Biochemist: How does a nanobody grip a surface where greasy and aromatic side chains sit among serines, acids and backbone groups that water already satisfies? That is the problem posed by this amino acid-binding protein from Bacillota, possibly shown as a single domain.

The target sequence: MMKQLSVFAENKKGAINDITKELADANINLYALLTNDSSAFAIVRMIVSDTEKAQEILKKQYLTHLDSVLAVRVSNEVGSLNRLLEDVKECNINIDYLYTTFGWDTPQPIMLIHCEEEEELEISLKNKGYDLM

The starting nanobody: QVQLQESGGGLVQAGDSLRLSCAASGRTFSDNIIGWFRQAPGKEREFVAASFDDSMVADSVKGRFTISRNNAKNTVYLQMNSLKPEDTAVYYCVAVSIIFPNIDLLDGEFAYWGQGTQVTVSS

In silico complex, binder last:
């Protein structure tokens, strides 16, 4: 399981730039990012090098939320993502959302997965031989 | 979908207080940021306050407005104290879902707006 920081910013020009500048000024690395825009707020979901420090800084200007996500290293081969998703489907678990990054210490893709049954999914994928972070 | 019903608007004098309510129905209330925006005539809609794990109010109303949440009643309240004529606006409740299947949704929208309630502050 990895910690994810969600930040809710008014949907106006430069909001993501402002957030990433705050992190850069605090020497916090951004490892993964997913944004979703609505007519009211953008949701900026992040994996960062220091989650608690990032939240302390950003909660001064933004609503924030801490969550956990499953992080799965996959091989960089054709079909690796599809095989993972087939294995998740076999667990009868619905994915809320997912996004990808590359490992900050290896060149392998990392799949970041949020679902209600994250602990069950983690056990199932470990039993199937996946490399979980 | 979340459906929203605002109430509590009206005409008051400067210095008075009002409490706006936003009752949510439909999908899981706890998975939504509930907030307030306002729009004065001829101006763009502006953020007022929002509630989720914590709460936040706009700098222009800090110290005068507070937001609170009653999860048992699926309701968010905006307490507006020390009202000023510049607070005159239509106040909109908004719900923003934080959990949505990004591969299942085709309409692209995850914010749901109420119809608005008028607040008028006379001097």
């Amino acid at each position: 399981m990895m910690k994810q920081l969600s930040v809710f910013a008014e949907n106006k020009k430069g909001a993501i730039n402002d957030i990433t500048k705050e992190l850069a000024d605090a020497n916090i690395n951004l490892y993964a990012l997913l944004t979703n825009d609505s007519s009211a707020f953008a949701i900026v979901r992040m994996i960062v090098s220091d989650t608690e420090k990032a939240q302390e800084i950003l909660k001064k200007q933004y609503l924030t939320h801490l969550d956990s996500v499953l992080a799965v290293r996959v091989s960089n081969e054709v079909g690796s993502l599809n095989r993972l998703l087939e294995d998740v489907k076999e667990c009868n678990i619905n994915i809320d959302y997912l996004y990808t990054t590359f490992g900050w210490d290896t060149p392998q893709p990392i799949m970041l997965i949020h679902c209600e049954e994250e602990e069950e999914l983690e056990i199932s994928l470990k039993n199937k031989g996946y490399d979980l972070m | 979908q979340v459906q929203l019903q605002e109430s509590g608007g009206g005409l008051v004098q400067a210095g008075d207080s009002l409490r706006l309510s936003c009752a949510a129905s439909g999908r899981t209330f706890s998975d939504n940021i509930i907030g307030w925006f306002r729009q004065a005539p001829g101006k763009e809609r502006e953020f007022v306050a929002a509630s989720f794990d914590d709460s936040m109010v706009a700098d222009s109303v800090k110290g005068r407005f507070t937001i609170s949440r009653n999860n048992a009643k699926n309701t968010v309240y905006l307490q507006m104290n020390s009202l000023k004529p510049e607070d005159t606006a239509v106040y909109y409740c908004v719900a923003v879902s934080i959990i949505f299947p990004n591969i299942d949704l085709l309409d692209g929208e995850f914010a749901y707006w109420g119809q608005g309630t008028q607040v008028t502050v006379s001097s």

Structural biologist: Structures and outcomes here are all computed, with no experiment behind them. Numbering runs sequentially along each chain, without an antibody scheme. Replacements are always in the binder, and each step is compared with the best design so far, the reference.

Biochemist: First come I33V in CDR1, against target F8 and F41, and M56I in CDR2, against target Q61, Y62 and L63. Do they improve binding?

Structural biologist: Yes, an improvement is predicted, and this becomes the reference. Both keep their partners. Compact, branched side chains may fit more economically, but the contacts don't explain the gain.

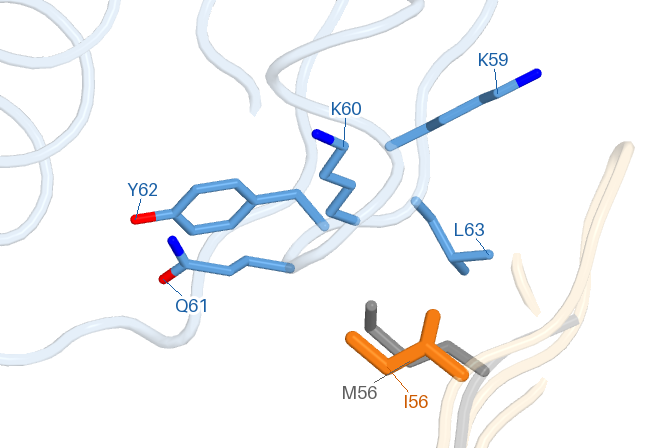
M56I beside target K59 to L63, with the old side chain gray, the new one orange and target residues blue. Only one of the repeated predictions is pictured each time, with dashes for its possible hydrogen bonds; a bond that most other predictions lack is treated as absent in the text.

Biochemist: Next are F52Y, S55Y, I56F and S97L. Binder F52 meets target F8 and H65, I56 covers Q61 to L63, and the serines graze L63 and I43. Stronger or weaker?

Structural biologist: Weaker, as modelled. Binder Y52 loses target F8 and F56 adds K60, while Y55 and L97 remain marginal. The extra bulk seems to buy little.

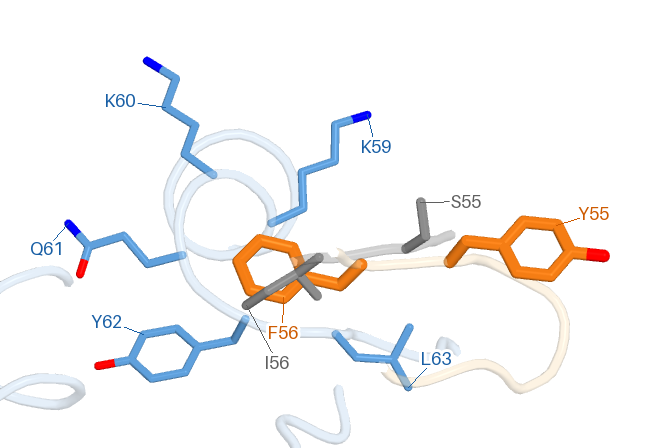
I56F and S55Y near target K59 to L63.

Biochemist: In CDR2, A50 touches target F41 and L63, and D54 brushes L63. Would you expect A50F with D54S to help?

Structural biologist: No, they should hinder engagement severely. No reliable pose emerges. A phenyl ring may not fit where a methyl group sat, though D54S could contribute.

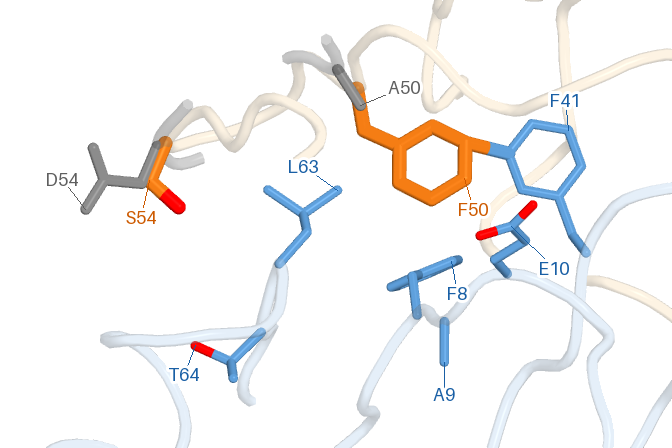
A50F and D54S with target F8, E10, F41 and L63.

Biochemist: Take D53I, D54E, I99F and F110V. Binder D53 hydrogen-bonds to target H65, D54 and I99 skim L63 and D96, and F110 covers N36 to S38 and I43. Is binding better?

Structural biologist: No, it's predicted to be worse. Binder F99 reaches target H114, but I53 cannot hydrogen-bond to H65 and V110 retains only S38. Those losses probably outweigh the gain.

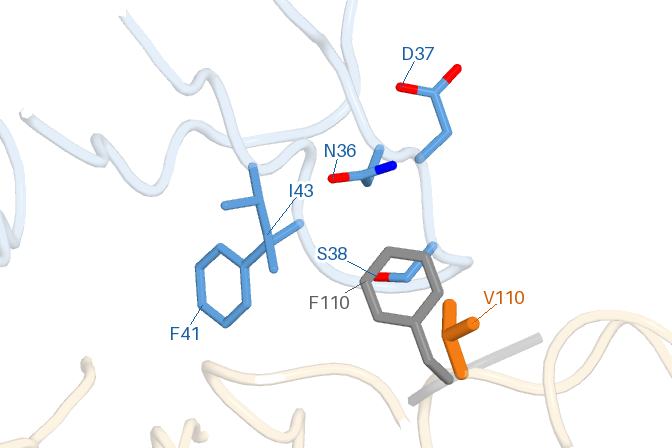
F110V beside target N36 to S38, F41 and I43.

Biochemist: What about I56V, I98P and G108E? Binder I56 spans target Q61 to L63, I98 meets F8 and bonds through its backbone to R45, and G108 grazes D37. An improvement?

Structural biologist: No, a predicted regression. Binder P98 preserves those contacts, but V56 holds only target L63, E108 finds no partner, and F110 leaves N36 and D37. Valine may be too short at 56.

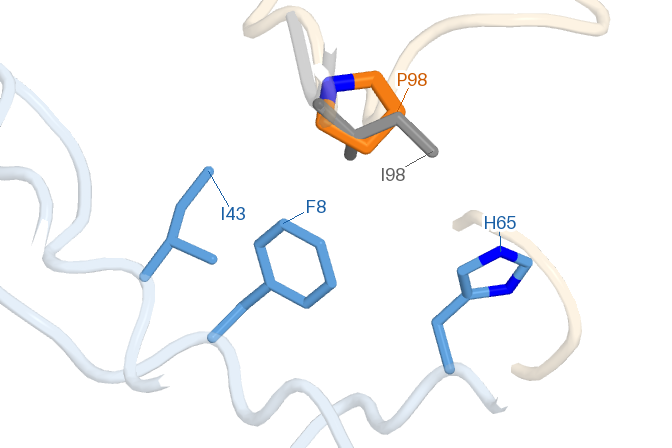
I98P near target F8, I43 and H65.

Biochemist: Now S51N and S55T, both at the fringe of target L63, with F100M, which rests on target N36. Stronger or weaker?

Structural biologist: Neither, about on par in the prediction, so the reference stays. Flexible M100 keeps target N36 and adds D96 and Y97, while binder I56 loses Y62. These shifts may cancel.

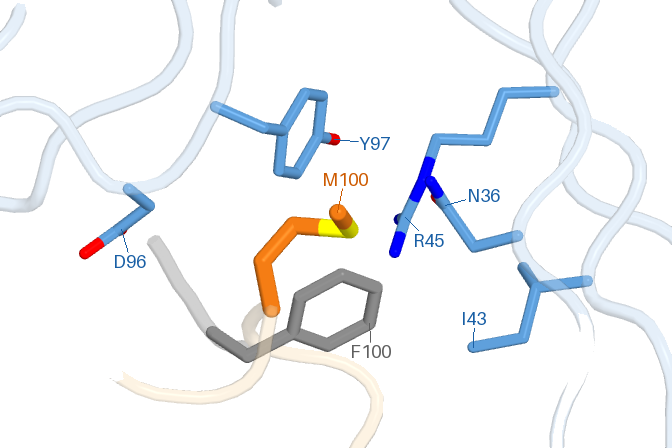
F100M among target N36, I43, R45, D96 and Y97.

Biochemist: In CDR3, I99 and N102 lightly touch target D96, and A111 skims S38 to A40. Would I99R, N102R and A111E help?

Structural biologist: Yes, they should help greatly, and all enter the reference. Binder R99 forms salt bridges with target D96 and E116, and R102 pairs its backbone with D96. Binder E111 hydrogen-bonds to the target's S38 and S39 and the backbone of S39 and A40, while binder E109 releases S39. Arginine plausibly suits the acidic patch, and carboxylate the loop's hydrogen-bond donors, but their shares cannot be separated.

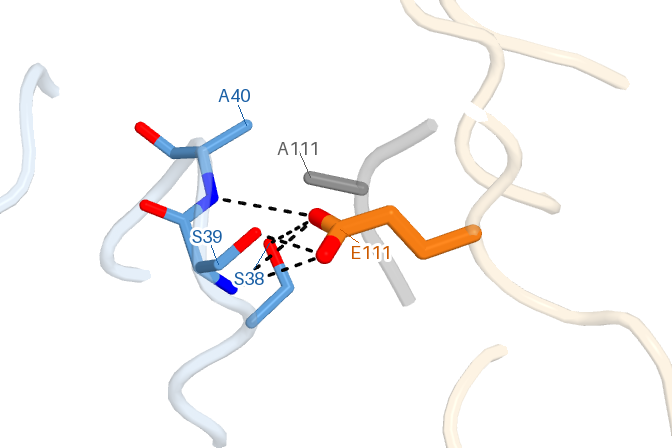
A111E at target S38, S39 and A40.

Biochemist: Consider F29I, F52Y and I103P. Binder F29 has no lasting contact, F52 touches target H65, and I103 pairs its backbone with I95 and D96. Is binding better?

Structural biologist: Not better; it's computed as about unchanged, and nothing carries forward. Binder Y52 keeps target H65. Proline lacks an amide hydrogen, and the pairing disappears, along with binder D104's hold on target N94 and I95. The contacts don't explain why that costs so little.

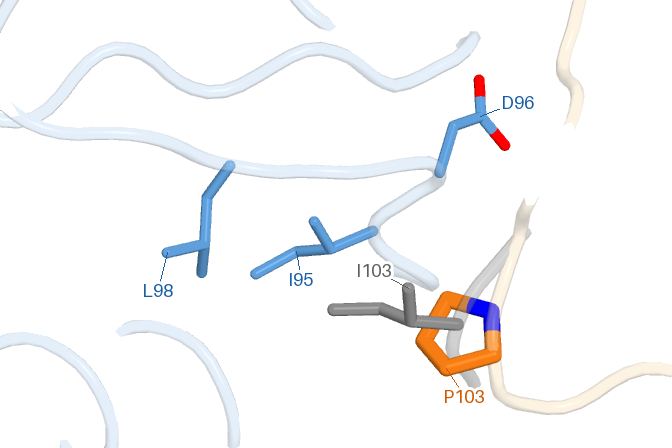
I103P beside target I95, D96 and L98.

Biochemist: Then F100Y, P101Q and R102S. Binder F100 now covers target N36 to S38 and I43, P101 meets N36 and Y97, and R102 pairs with D96. Is that an improvement?

Structural biologist: No, the model gives a regression. Binder Y100 keeps its partners, and it and Q101 add hydrogen bonds to the target backbone. However, S102 leaves target D96 and binder I103 loses I95, so a loosened CDR3 is the likely cost.

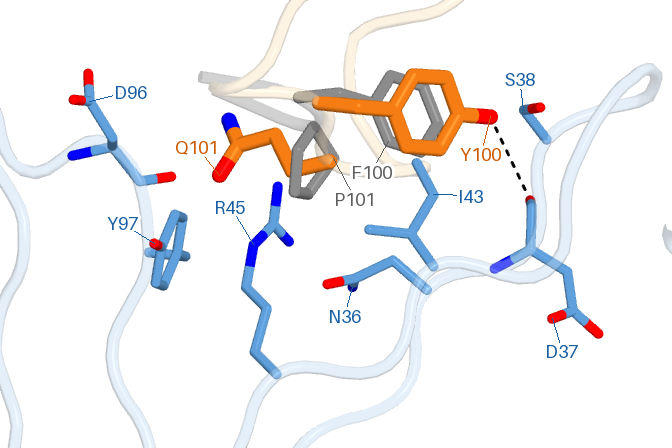
F100Y and P101Q near target N36 to S38, I43, D96 and Y97.

Biochemist: F29I and F52Y return, with L105V and L106P. Of the old residues, only F52 has a steady partner, target H65. Stronger or weaker?

Structural biologist: Stronger, by prediction, making this the reference. Binder Y52 keeps target H65, V105 reaches N94, and I103 gains Y97. Binder I29 and P106 make no steady contact, though proline might stiffen CDR3 usefully. The earlier tie hints that 105 and 106 matter, but I103P could have masked a benefit from the shared pair.

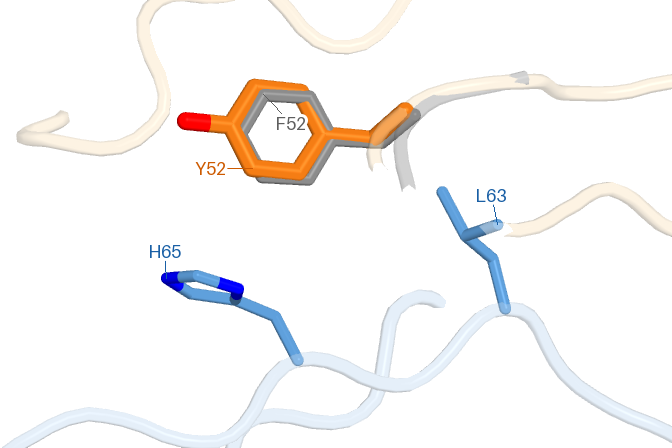
F52Y beside target L63 and H65.

Biochemist: Binder R99 bridges target D96 and E116, while F110 now lacks a steady partner. Would R99Y with F110Q help?

Structural biologist: No, predicted engagement seems unaffected, and the reference stands. Binder Y99 lies against target D96 and H114, and Q110 stays free. The salt bridges appear replaceable, perhaps by aromatic contact.

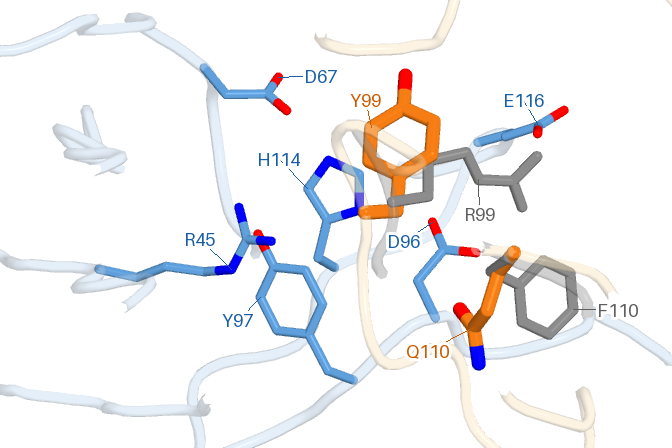
R99Y and F110Q with target D96, Y97, H114 and E116.

Biochemist: Next, G35T, D54N, R102Y and I103M. Binder G35 grazes target F41, and D54 grazes K59 and L63. R102 has a salt bridge to target D96, and I103 runs along I95 to Y97. Is binding better?

Structural biologist: No, it's far worse as computed. Binder N54 gains hydrogen bonds, but Y102 forfeits the salt bridge and M103 keeps only target I95. Framework residues F37 and F47 both lose target F41, perhaps because T35 crowds that region.

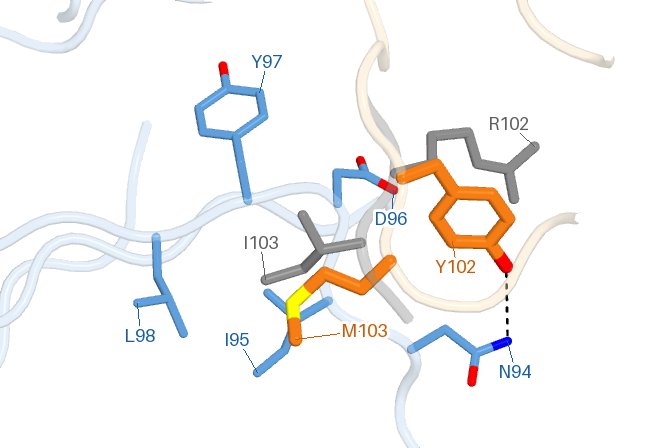
I103M and R102Y along target N94 to L98.

Biochemist: How about V96I, P101E and R102A? Binder V96 touches target F41, P101 meets N36 and Y97, and R102 bridges D96. Do they improve binding?

Structural biologist: No, a large regression is predicted. Binder I96 keeps target F41 and A102 keeps its backbone bond, but the salt bridge goes and E101 sits close to target D96. Removing a positive charge while adding a negative one probably causes repulsion.

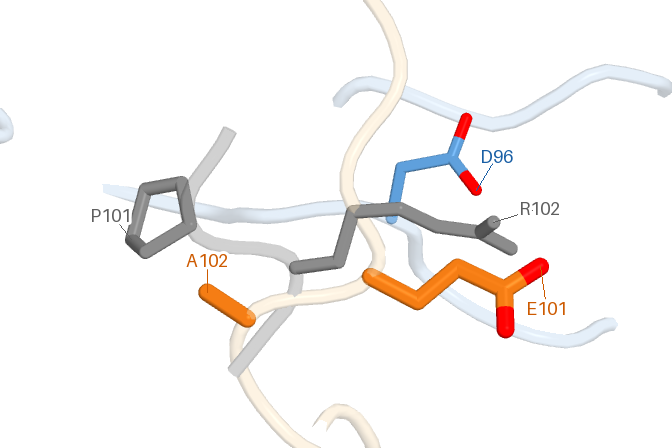
P101E and R102A near target D96, with the old binder laid onto the new pose.

Biochemist: Now D54E, S55N, R99W and R102W. The first two sites skim target L63, and both arginines bridge target D96. Stronger or weaker?

Structural biologist: Much weaker in the model. Binder W99 touches target H114 and W102 touches D96, but the salt bridges vanish, as does backbone pairing from 102 to 104. Since R99Y was tolerated, I suspect position 102 or the combined bulk.

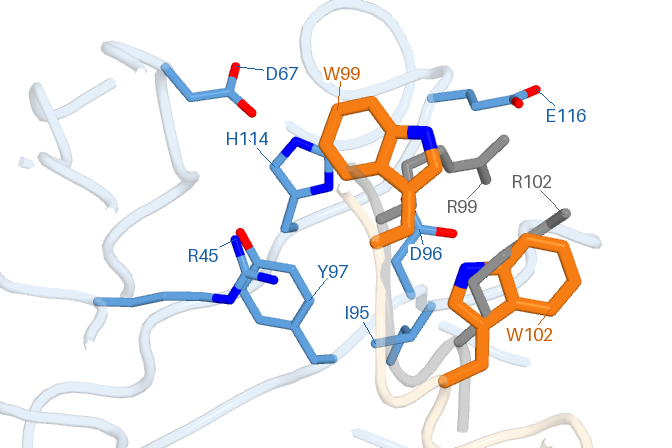
R99W and R102W around target I95 to Y97, H114 and E116.

Biochemist: Take I56R, R99Y, F100P and D104G. Binder I56 covers target Q61 to L63, R99 bridges the acids, F100 covers N36 to S38 and I43, and D104 holds N94 and I95. Would these help?

Structural biologist: No, they should hinder engagement. Binder R56 bonds to the target backbone from K59 to Q61, but Y99 leaves the acids, P100 moves to target L34, R45 and Y97, and G104 detaches. Rearranging CDR3 probably costs more than R56 offers.

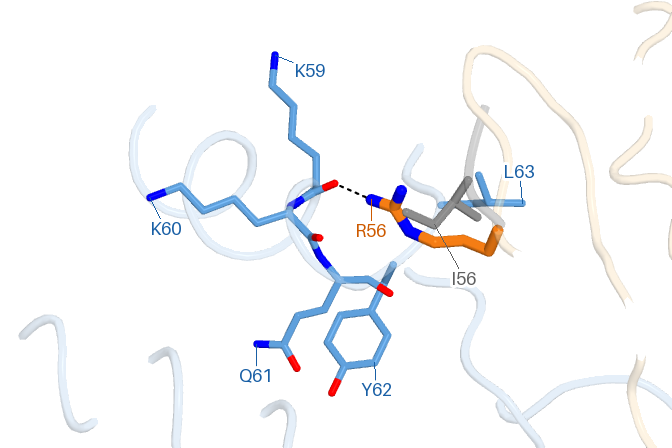
I56R beside target K59 to L63.

Biochemist: V96T alters a contact with target F41, and F100I one with target N36 to S38, I43 and R45. Is binding better?

Structural biologist: No, it's predicted to be far worse, and the pose shifts. Binder I100 moves to target D96, H114 and E116, while V33, A50 and T96 all lose target F41. A hydroxyl in that greasy cluster, or branching at 100, could be responsible.

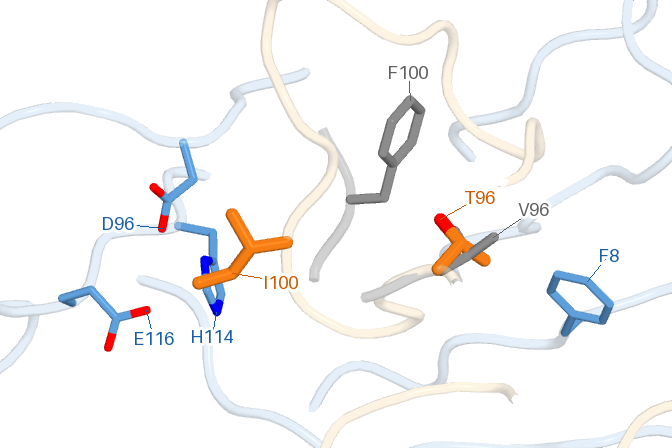
F100I and V96T with target F8, D96, H114 and E116, the old binder laid onto the new pose.

Biochemist: Consider D53G, I98F and R99M. Binder D53 bonds to target H65, I98 meets F8, H65 and R45, and R99 bridges the acids. An improvement?

Structural biologist: No, a large computed regression. Binder F98 spreads to target S6 and D67, but G53 loses H65 and M99 cannot form salt bridges. The lost hydrogen bond may matter, as with D53I, and the larger ring may displace its neighbours.

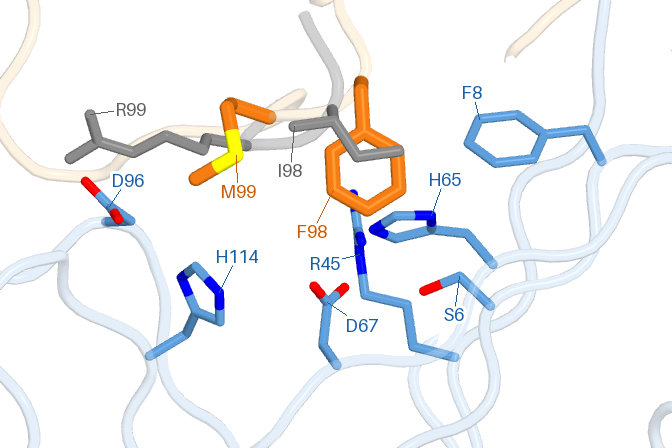
I98F and R99M near target S6, F8, H65, D67, D96 and H114.

Biochemist: And Y52E, I56T and F100S? These binder residues cover target H65, Q61 to L63, and N36 to S38 with I43, respectively. Stronger or weaker?

Structural biologist: Far weaker, as predicted, with a shifted pose. Binder E52 hydrogen-bonds to target H65, but T56 moves to K59, S100 hardly engages, and V33 loses F8 and F41. Stripping away so much nonpolar surface probably unseats the nanobody.

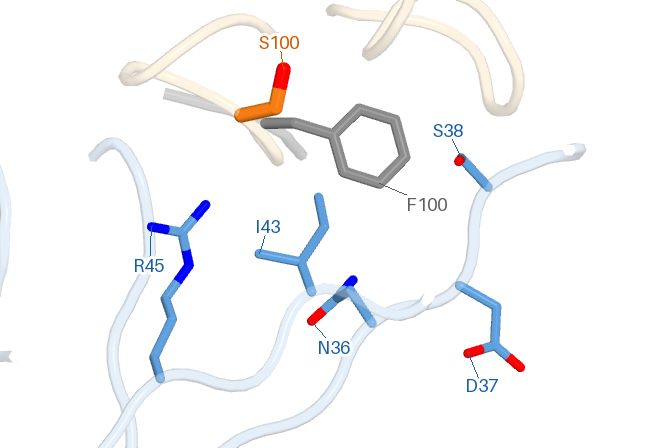
F100S near target N36 to S38, I43 and R45.

Biochemist: Which design comes out best overall?

Structural biologist: The one carrying F29I, I33V, F52Y, M56I, I99R, N102R, L105V, L106P and A111E. Its interface is confidently modelled, and its predicted binding is far better than the start's.

Its sequence: QVQLQESGGGLVQAGDSLRLSCAASGRTISDNVIGWFRQAPGKEREFVAASYDDSIVADSVKGRFTISRNNAKNTVYLQMNSLKPEDTAVYYCVAVSIRFPRIDVPDGEFEYWGQGTQVTVSS

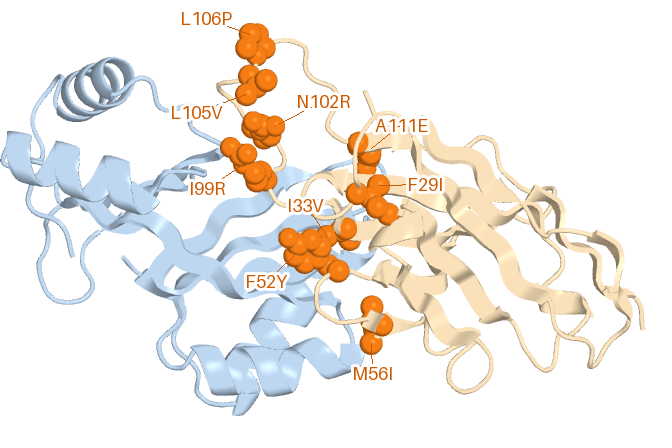
The final complex, target pale blue and binder pale orange, with side chains that differ from the start as orange spheres.

Biochemist: So what does this target want from a binder?

Structural biologist: The predictions favor a snug nonpolar cluster around target F8, F41 and L63, built from binder V33, F37, F47, A50, I56, V96 and I98. They also favor D53 bonding to target H65, a large nonpolar side chain at 100, and a carboxylate at 111 for the target's serine loop. Binder residues 102 to 104 should follow the backbone of target I95 and D96, with arginine at 102 and either arginine or, apparently, tyrosine at 99.

The predictions argue against bulk at 50, small polar residues at 56, 96 or 100, and an acid at 101 facing target D96. Since every step combines replacements, each single-position preference remains an inference.